User: The target is ADP-ribose pyrophosphatase.

Target sequence: MTFEEKTLKSERIYEGKIINLRRDTVTVVNGESQREIVEHRGGAVIAAVKDDGKMLMVKQFRKPVERIMLEVPAGKLDPGEEAADAALRELKEETGYSAVDIRLLTKMYPSVGYSEELLYLYLCTGLTKGETAFDDNEAIDIEEYDIDDLYEMVMNGQIEDGKSQVAILMVKGLLAEGKFQEYLNRSGLSDKTES

Starting nanobody: QVQLQESGGGLVQPGGSLRLSCAASGFTLSDYNNYWVRQAPEKGLEWVSTILAGHGSTYYKDSVKGRFTVSRDNAKNTLYLQMNSLKPEDAAQYYCAAREDSILVLEFYRGQGTQVTVSS

Predicted starting complex, target first:
Amino acid sequence: MTFEEKTLKSERIYEGKIINLRRDTVTVVNGESQREIVEHRGGAVIAAVKDDGKMLMVKQFRKPVERIMLEVPAGKLDPGEEAADAALRELKEETGYSAVDIRLLTKMYPSVGYSEELLYLYLCTGLTKGETAFDDNEAIDIEEYDIDDLYEMVMNGQIEDGKSQVAILMVKGLLAEGKFQEYLNRSGLSDKTES
Amino acid sequence: QVQLQESGGGLVQPGGSLRLSCAASGFTLSDYNNYWVRQAPEKGLEWVSTILAGHGSTYYKDSVKGRFTVSRDNAKNTLYLQMNSLKPEDAAQYYCAAREDSILVLEFYRGQGTQVTVSS
Repeated sequence: MTFEEKTLKSERIYEGKIINLRRDTVTVVNGESQREIVEHRGGAVIAAVKDDGKMLMVKQFRKPVERIMLEVPAGKLDPGEEAADAALRELKEETGYSAVDIRLLTKMYPSVGYSEELLYLYLCTGLTKGETAFDDNEAIDIEEYDIDDLYEMVMNGQIEDGKSQVAILMVKGLLAEGKFQEYLNRSGLSDKTES
Repeated sequence: QVQLQESGGGLVQPGGSLRLSCAASGFTLSDYNNYWVRQAPEKGLEWVSTILAGHGSTYYKDSVKGRFTVSRDNAKNTLYLQMNSLKPEDAAQYYCAAREDSILVLEFYRGQGTQVTVSS
């Protein structure tokens, strides 16, 4: 049943600020077909977990669905930017926090049926606010949640953003392994985050 | 087999400069996130700076930003910390450390450290 679709021809249909669209003519089992493919630089997604075990969330208006969504911090990679750098930059830009430690949890394709978008999901710990982020009102969309509460919100449909669901479920899974403190372990890097 | 060796510590006057080195053997530093951390007498371990794997973007604790510069020479497999405008509160045992960015690897490496003393 699985058949590799080889590209016979590619056409550039649209070039935008965020996405490009191409149309490939490809081989299929019974001849040729066309595929509409969204090109996207990809992004970094941050599971930012504080020393007390709470996870940072942000609220963003999402124009495509016309709603405010509760999400983990995330953003697009800049040209030539490595994913870990993008994660730390986006965490700082959206929350004002820096992280002492960053580790890759997983990579995910949110919509493989038509998009190249690849998301790099990181666990960030040892969170500290910078001196320039003294005013909590500048981050009015930032909220902190217990992991168990976020898990319940995913399970009852209150968190509809897919990358956020994955981040929450993966962190919950680490907690359930009974090794969560080992995943948060930074005893060789810091005994305490700056307050 | 795996080893990190710090050097370059010593006694310096306030406002002075030192350059710390950390030579790695048994692994490639640029495949890992690299760190400088420090510990003053009777104080906890404190993060100072990070240089990420790959392209090597750098990050600093606010109190040293603008005064300290972390760098990595991949050809020599050596991490550096240039410390300028040193203050008495910078006096500490300094360690370099390395850890993979994968959640599957819990192990990290740290050297034995080098002492920085700041006194008039």

Every structure and binding outcome discussed here is computed rather than measured.

With residues numbered sequentially along each chain, would the nanobody bind better or worse after Asn33Asp/Thr50Arg/Phe108His?

Reply: Worse, the predictions say. In the starting binder, Asn33 in CDR1 and Thr50 in CDR2 only graze target Ile102 and Val100, respectively, while Phe108 in CDR3 rests against target Gly188. The variant cannot be placed reliably on the target, and no one mutation can be blamed.

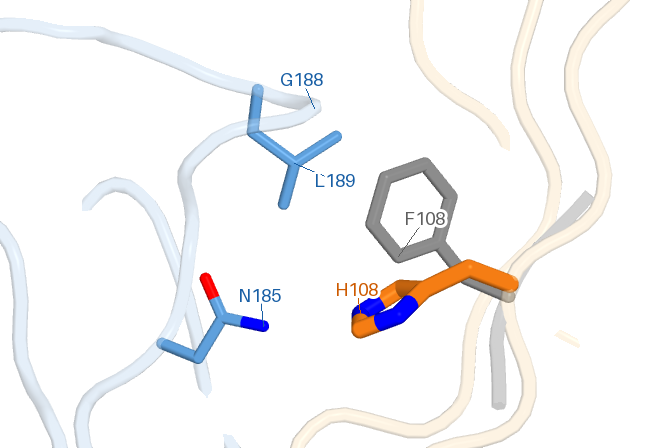
Phe108His is overlaid on the earlier design's pose near target Asn185, Gly188 and Leu189, with the old side chain gray, the new one orange and target residues blue. Each close-up shows one of several predicted models, with close polar atoms joined by dashes; the description keeps to bonds found in a majority of the models.

User: What's the likely effect of Ile103Val?

Reply: A gain in binding is predicted. In CDR3, isoleucine lies against target Arg103 and Leu105. Valine contacts target Leu104, Leu105, Leu123 and Tyr183, and forms a backbone hydrogen bond with that Leu104. The smaller hydrophobic side chain may let the loop settle against the target's strand. This becomes the best design so far.

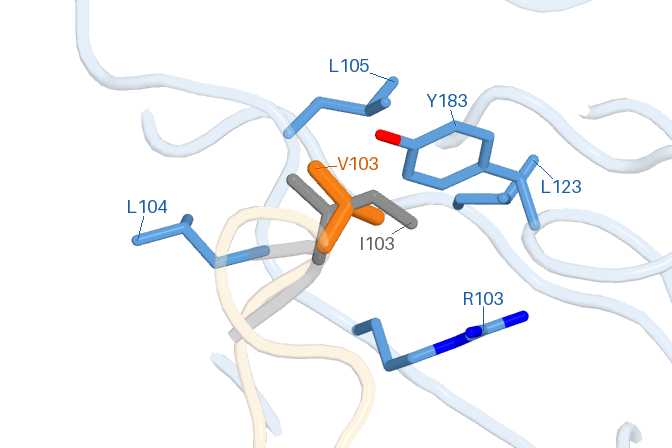
Ile103Val is shown with target Arg103, Leu104, Leu105, Leu123 and Tyr183.

User: How should Glu100Asp compare with the best design so far?

Reply: Binding is expected to be much impaired. The binder's Glu100, in CDR3, only brushes target Arg103, yet shortening it leaves no dependable model of the complex. That faint contact does not explain so large a loss.

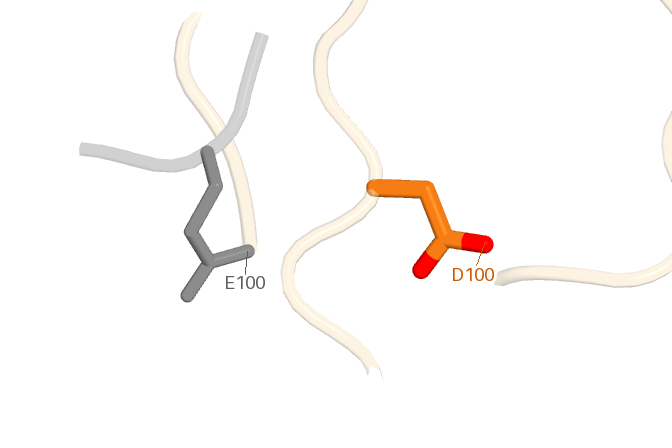
Glu100Asp is overlaid on the earlier design's pose, with no target residue near enough to draw.

User: Would binding be better or worse after Ser102Thr?

Reply: Better, by prediction, so it is carried forward. Both serine and threonine at this CDR3 position only skim target Arg103 and Leu104, and binder His55 loses a hydrogen bond to target Glu82. The contacts do not account for the gain.

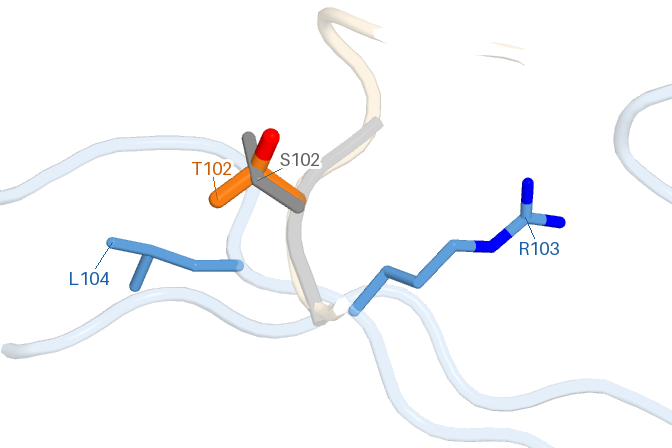
Ser102Thr is shown with target Arg103 and Leu104.

User: What's the likely effect of Asp101Thr/Val103Ile/Leu106Asp in CDR3?

Reply: A predicted gain in binding, making this the best design so far. Binder positions 101 and 103 keep their backbone hydrogen bonds with target Leu104. Isoleucine still touches target Leu105 and Tyr183, but trades Leu123 for Leu174. Binder position 106 gives up packing against target Tyr183 and puts a negative charge near target Glu182, which is normally unfavorable. The contacts offer no clear reason for the gain, and the credit belongs to the set.

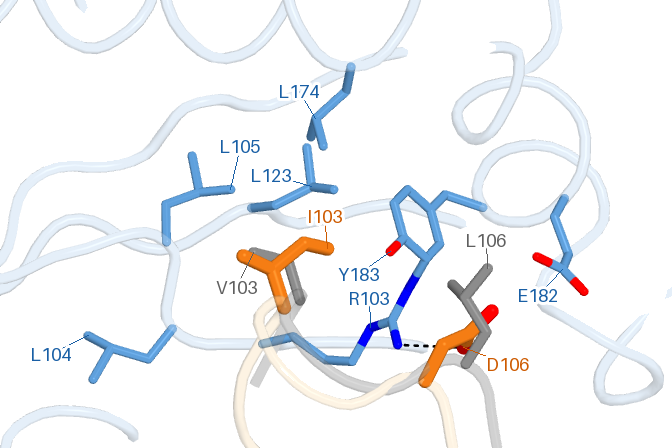
Val103Ile and Leu106Asp are shown with target Arg103, Leu104, Leu105, Leu123, Leu174, Glu182 and Tyr183.

User: Would the nanobody bind better or worse after Tyr59Trp?

Reply: Worse, as modelled. The CDR2 tyrosine hydrogen-bonds to Asp85 and leans on Leu88 in a target helix. Tryptophan keeps both contacts and reaches target Arg89, while binder Leu52 gains packing on the same helix. However, framework Trp47 loses its backbone hydrogen bond with target Leu189. The larger ring may shift the binder at that bond's expense.

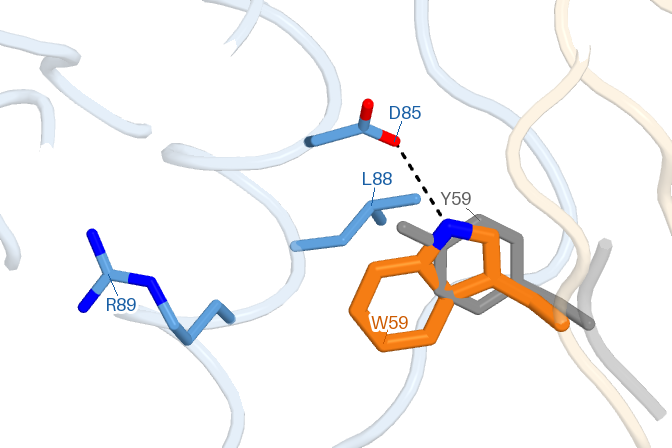
Tyr59Trp is shown with target Asp85, Leu88 and Arg89.

User: What is expected of Asn33Asp/Tyr35Phe/Tyr59Phe relative to the best design so far?

Reply: Binding is predicted to be far weaker. Beforehand, binder Asn33 hydrogen-bonds to the backbone of target Ile102, while binder Tyr35 and Tyr59 bond to target Asp101 and Asp85, respectively. The variant has no trustworthy placement. Phenylalanine lacks the hydroxyl and aspartate lacks the amide, so losing hydrogen-bond donors is a plausible cause, though their effects cannot be separated.

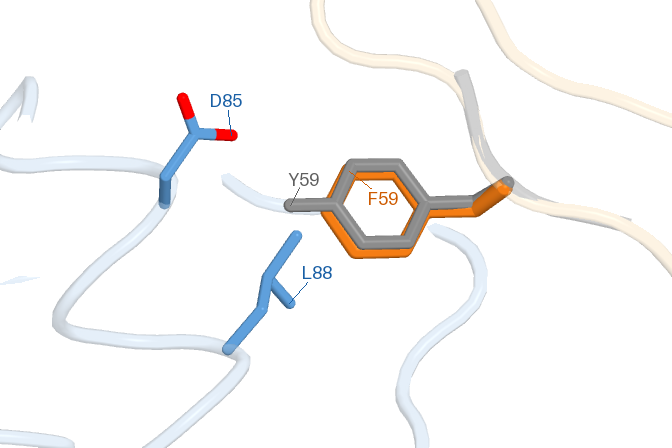
Tyr59Phe is overlaid on the earlier design's pose beside target Asp85 and Leu88.

User: What's the likely effect of Arg99Leu?

Reply: A large loss in binding is expected. Arg99 in CDR3 forms a salt bridge with target Asp101 and lies against target Arg103 despite their like charges. With leucine, the binding arrangement becomes uncertain, probably because a hydrophobic side chain cannot replace the charge pair.

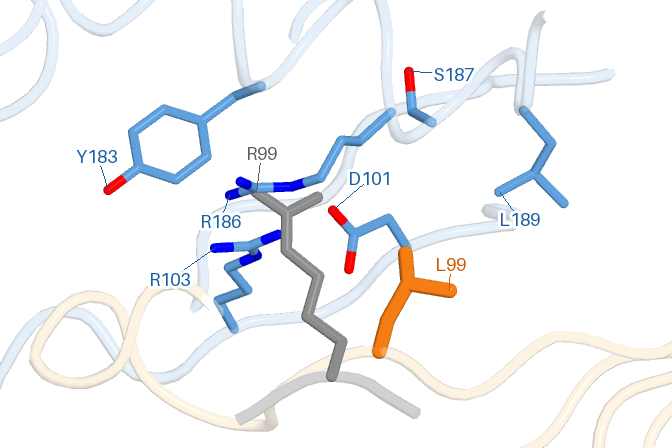
Arg99Leu is shown with target Asp101, Arg103, Tyr183, Arg186, Ser187 and Leu189.

User: How should Ser57Gly/Thr101Tyr/Asp106Pro compare with the best design so far?

Reply: Binding is expected to be much poorer. At binder position 57, glycine still hydrogen-bonds to target Asp85, using its backbone. The new tyrosine keeps the backbone bond with target Leu104 and adds packing there. Proline removes the like charge near target Glu182 but makes no lasting contact. These changes do not explain the size of the loss, although glycine and proline could both alter loop shape.

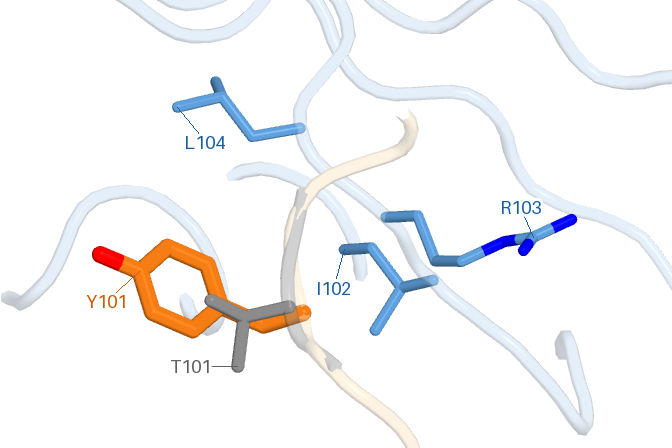
Thr101Tyr is shown with target Ile102, Arg103 and Leu104.

User: Would binding be better or worse after Leu52Asn?

Reply: Far worse, according to the prediction. Leu52 in CDR2 makes only glancing contact with target Ala84, Asp85, Leu88 and Ile102, yet the asparagine variant finds no convincing fit. A polar amide may be poorly suited to this mostly nonpolar patch.

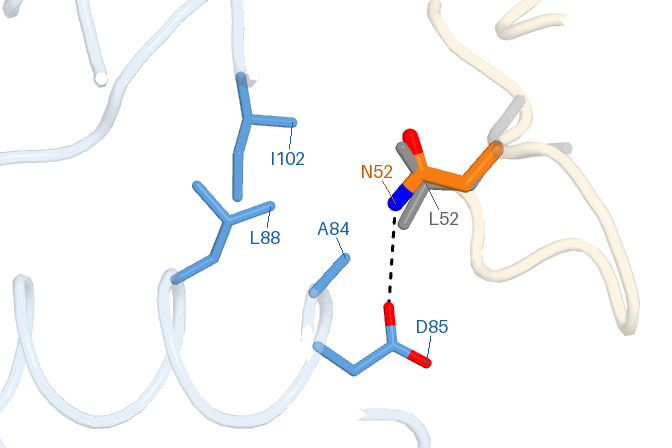
Leu52Asn is shown with target Ala84, Asp85, Leu88 and Ile102.

User: What's the likely effect of Tyr35Arg?

Reply: A predicted loss in binding. The CDR1 tyrosine hydrogen-bonds to target Asp101 and sits against target Leu189. Arginine makes a salt bridge with that aspartate but gives up the leucine contact. Binder Ile103 gains contact with target Arg103, while framework Leu45 loses its packing on target Ser190 and its backbone bonds to target Asp191. The aromatic ring may help hold this target loop against the framework.

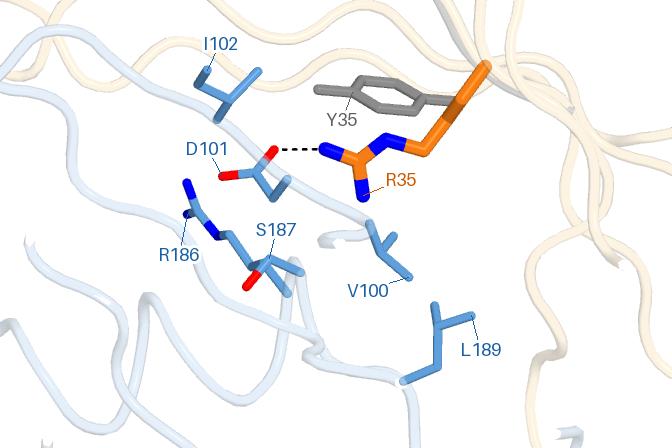
Tyr35Arg is shown with target Val100, Asp101, Ile102, Arg186, Ser187 and Leu189.

User: What is expected of Leu52Tyr/Arg99Trp/Asp106Glu against the best design so far?

Reply: Binding is predicted to be severely impaired. There is no reliable complex from which to read new contacts. Tryptophan cannot form binder Arg99's salt bridge with target Asp101, tyrosine adds bulk where leucine grazed the target helix, and glutamate retains the negative charge that lay near target Glu182. The loss is consistent with Arg99Leu, but any of the three may contribute.

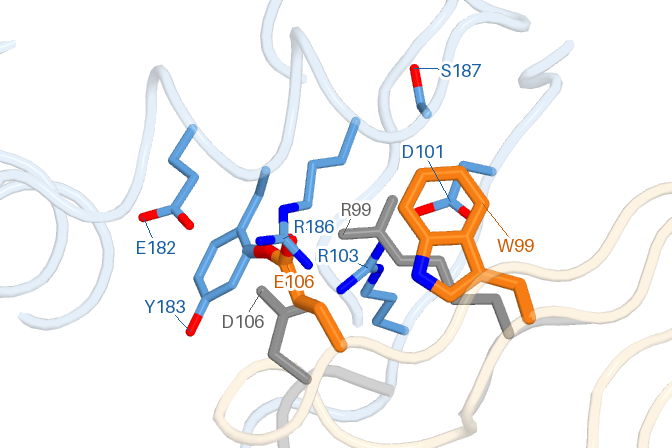
Arg99Trp and Asp106Glu are shown with target Asp101, Arg103, Glu182, Tyr183, Arg186 and Ser187.

User: Would the nanobody bind better or worse after Arg99Gln?

Reply: Much worse, as predicted. Glutamine still lies against target Arg103, but the salt bridge with target Asp101 disappears. Framework Leu45 also loses its hold on target Ser190 and Asp191. Since neither polar glutamine nor hydrophobic leucine can stand in, arginine's charge and reach appear to matter.

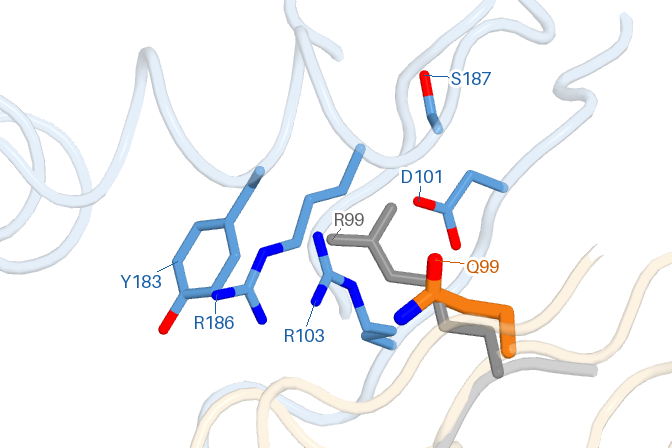
Arg99Gln is shown with target Asp101, Arg103, Tyr183, Arg186 and Ser187.

User: What's the likely effect of Glu100Ser/Ile103Val?

Reply: A gain in binding is expected, and this becomes the best design so far. Serine, like glutamate, hardly reaches target Arg103. Valine keeps the backbone bond with target Leu104 and the packing on Leu105, and now touches target Leu123 in place of Leu174 and Tyr183. Valine helped alone earlier, but the two effects are not separated here. Binder position 100 evidently need not be acidic.

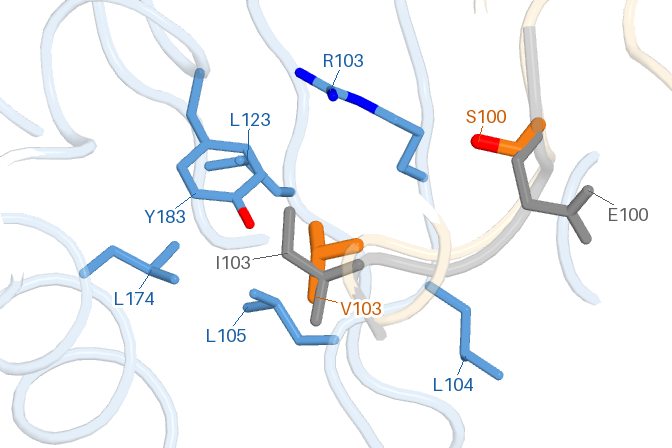
Glu100Ser and Ile103Val are shown with target Arg103, Leu104, Leu105, Leu123, Leu174 and Tyr183.

User: How should Leu52Thr/Arg99Ala compare with that design?

Reply: Binding is expected to be far weaker. Alanine cannot make the salt bridge to target Asp101, and threonine replaces the leucine beside the target helix with something smaller and more polar. The variant cannot be positioned with confidence. Both sites are sensitive to single mutations, so both may contribute.

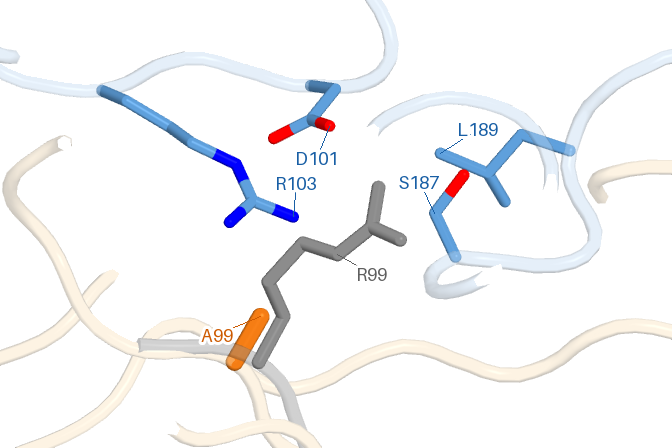
Arg99Ala is shown with target Asp101, Arg103, Ser187 and Leu189.

User: Would binding be better or worse after Ser57Asp?

Reply: Worse, in the model. Ser57 in CDR2 hydrogen-bonds to target Asp85. Aspartate still touches that residue, but replaces the bond with a pairing of negative charges that probably repel.

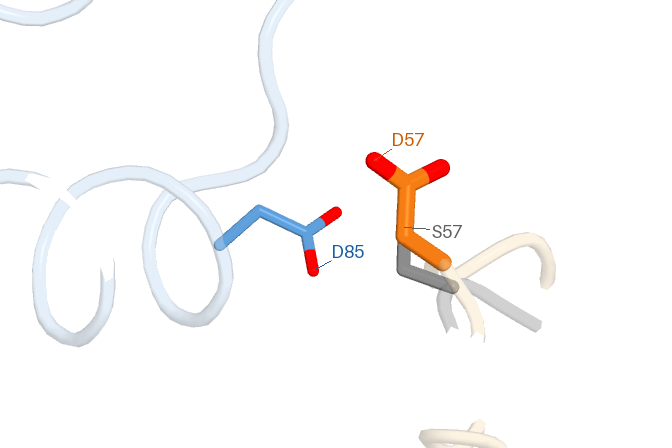
Ser57Asp is shown with target Asp85.

User: What's the likely effect of Thr102Trp?

Reply: No real change is predicted, so threonine stays. Either side chain rests on target Leu104, and with tryptophan, binder Val103 also touches target Arg103. There seems to be room for a large ring, but no clear reward.

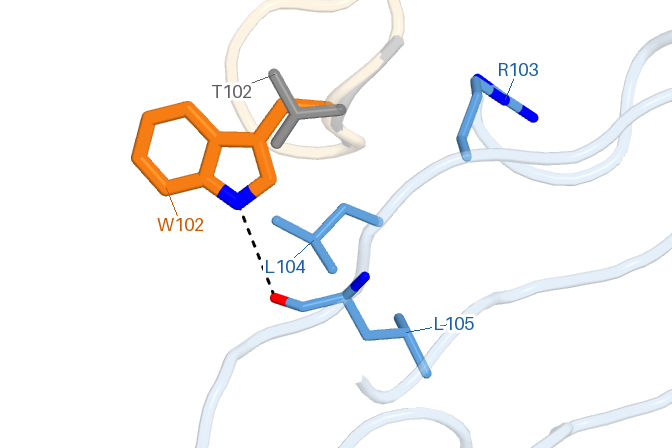
Thr102Trp is shown with target Arg103, Leu104 and Leu105.

User: Which design ranks best overall, and what does this target want from a binder?

Reply: The best carries Glu100Ser/Asp101Thr/Ser102Thr/Ile103Val/Leu106Asp relative to the start, all in CDR3. It is predicted to bind far better than the starting nanobody, with moderate confidence in the modelled interface.

Final sequence: QVQLQESGGGLVQPGGSLRLSCAASGFTLSDYNNYWVRQAPEKGLEWVSTILAGHGSTYYKDSVKGRFTVSRDNAKNTLYLQMNSLKPEDAAQYYCAARSTTVLVDEFYRGQGTQVTVSS

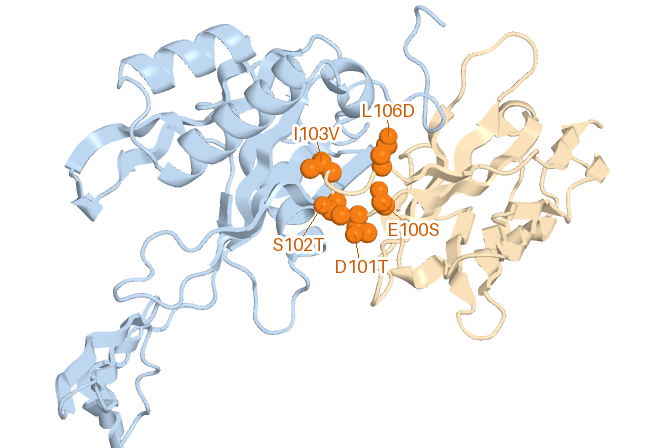
The whole final complex is shown with the target pale blue, the binder pale orange and side chains that differ from the start as orange spheres.

The predictions favor a CDR3 whose backbone at positions 101 and 103 pairs with target Leu104, with a branched hydrophobic side chain at 103 against target Leu105. Valine wins the only direct comparison, though isoleucine also appears in an improved variant. At binder position 102, threonine is preferred to serine, and tryptophan does about as well as threonine.

They also favor suitable partners for two target aspartates. Target Asp101 takes a salt bridge from binder Arg99 and a hydrogen bond from binder Tyr35, whose ring also meets target Leu189. Target Asp85 takes hydrogen bonds from binder Ser57 and Tyr59, with the binder's hydrophobic Leu52 nearby. Framework Val37, Leu45 and Trp47 contact the target loop around Leu189, although no variant tests them.

The predictions argue against replacing binder Arg99 with a neutral residue, making Leu52 polar, putting an acid at 57, or using arginine at 35 or tryptophan at 59. They also disfavor removing the donors at binder positions 33, 35 and 59 together, and placing aspartate at 100, even though that position scarcely meets the target.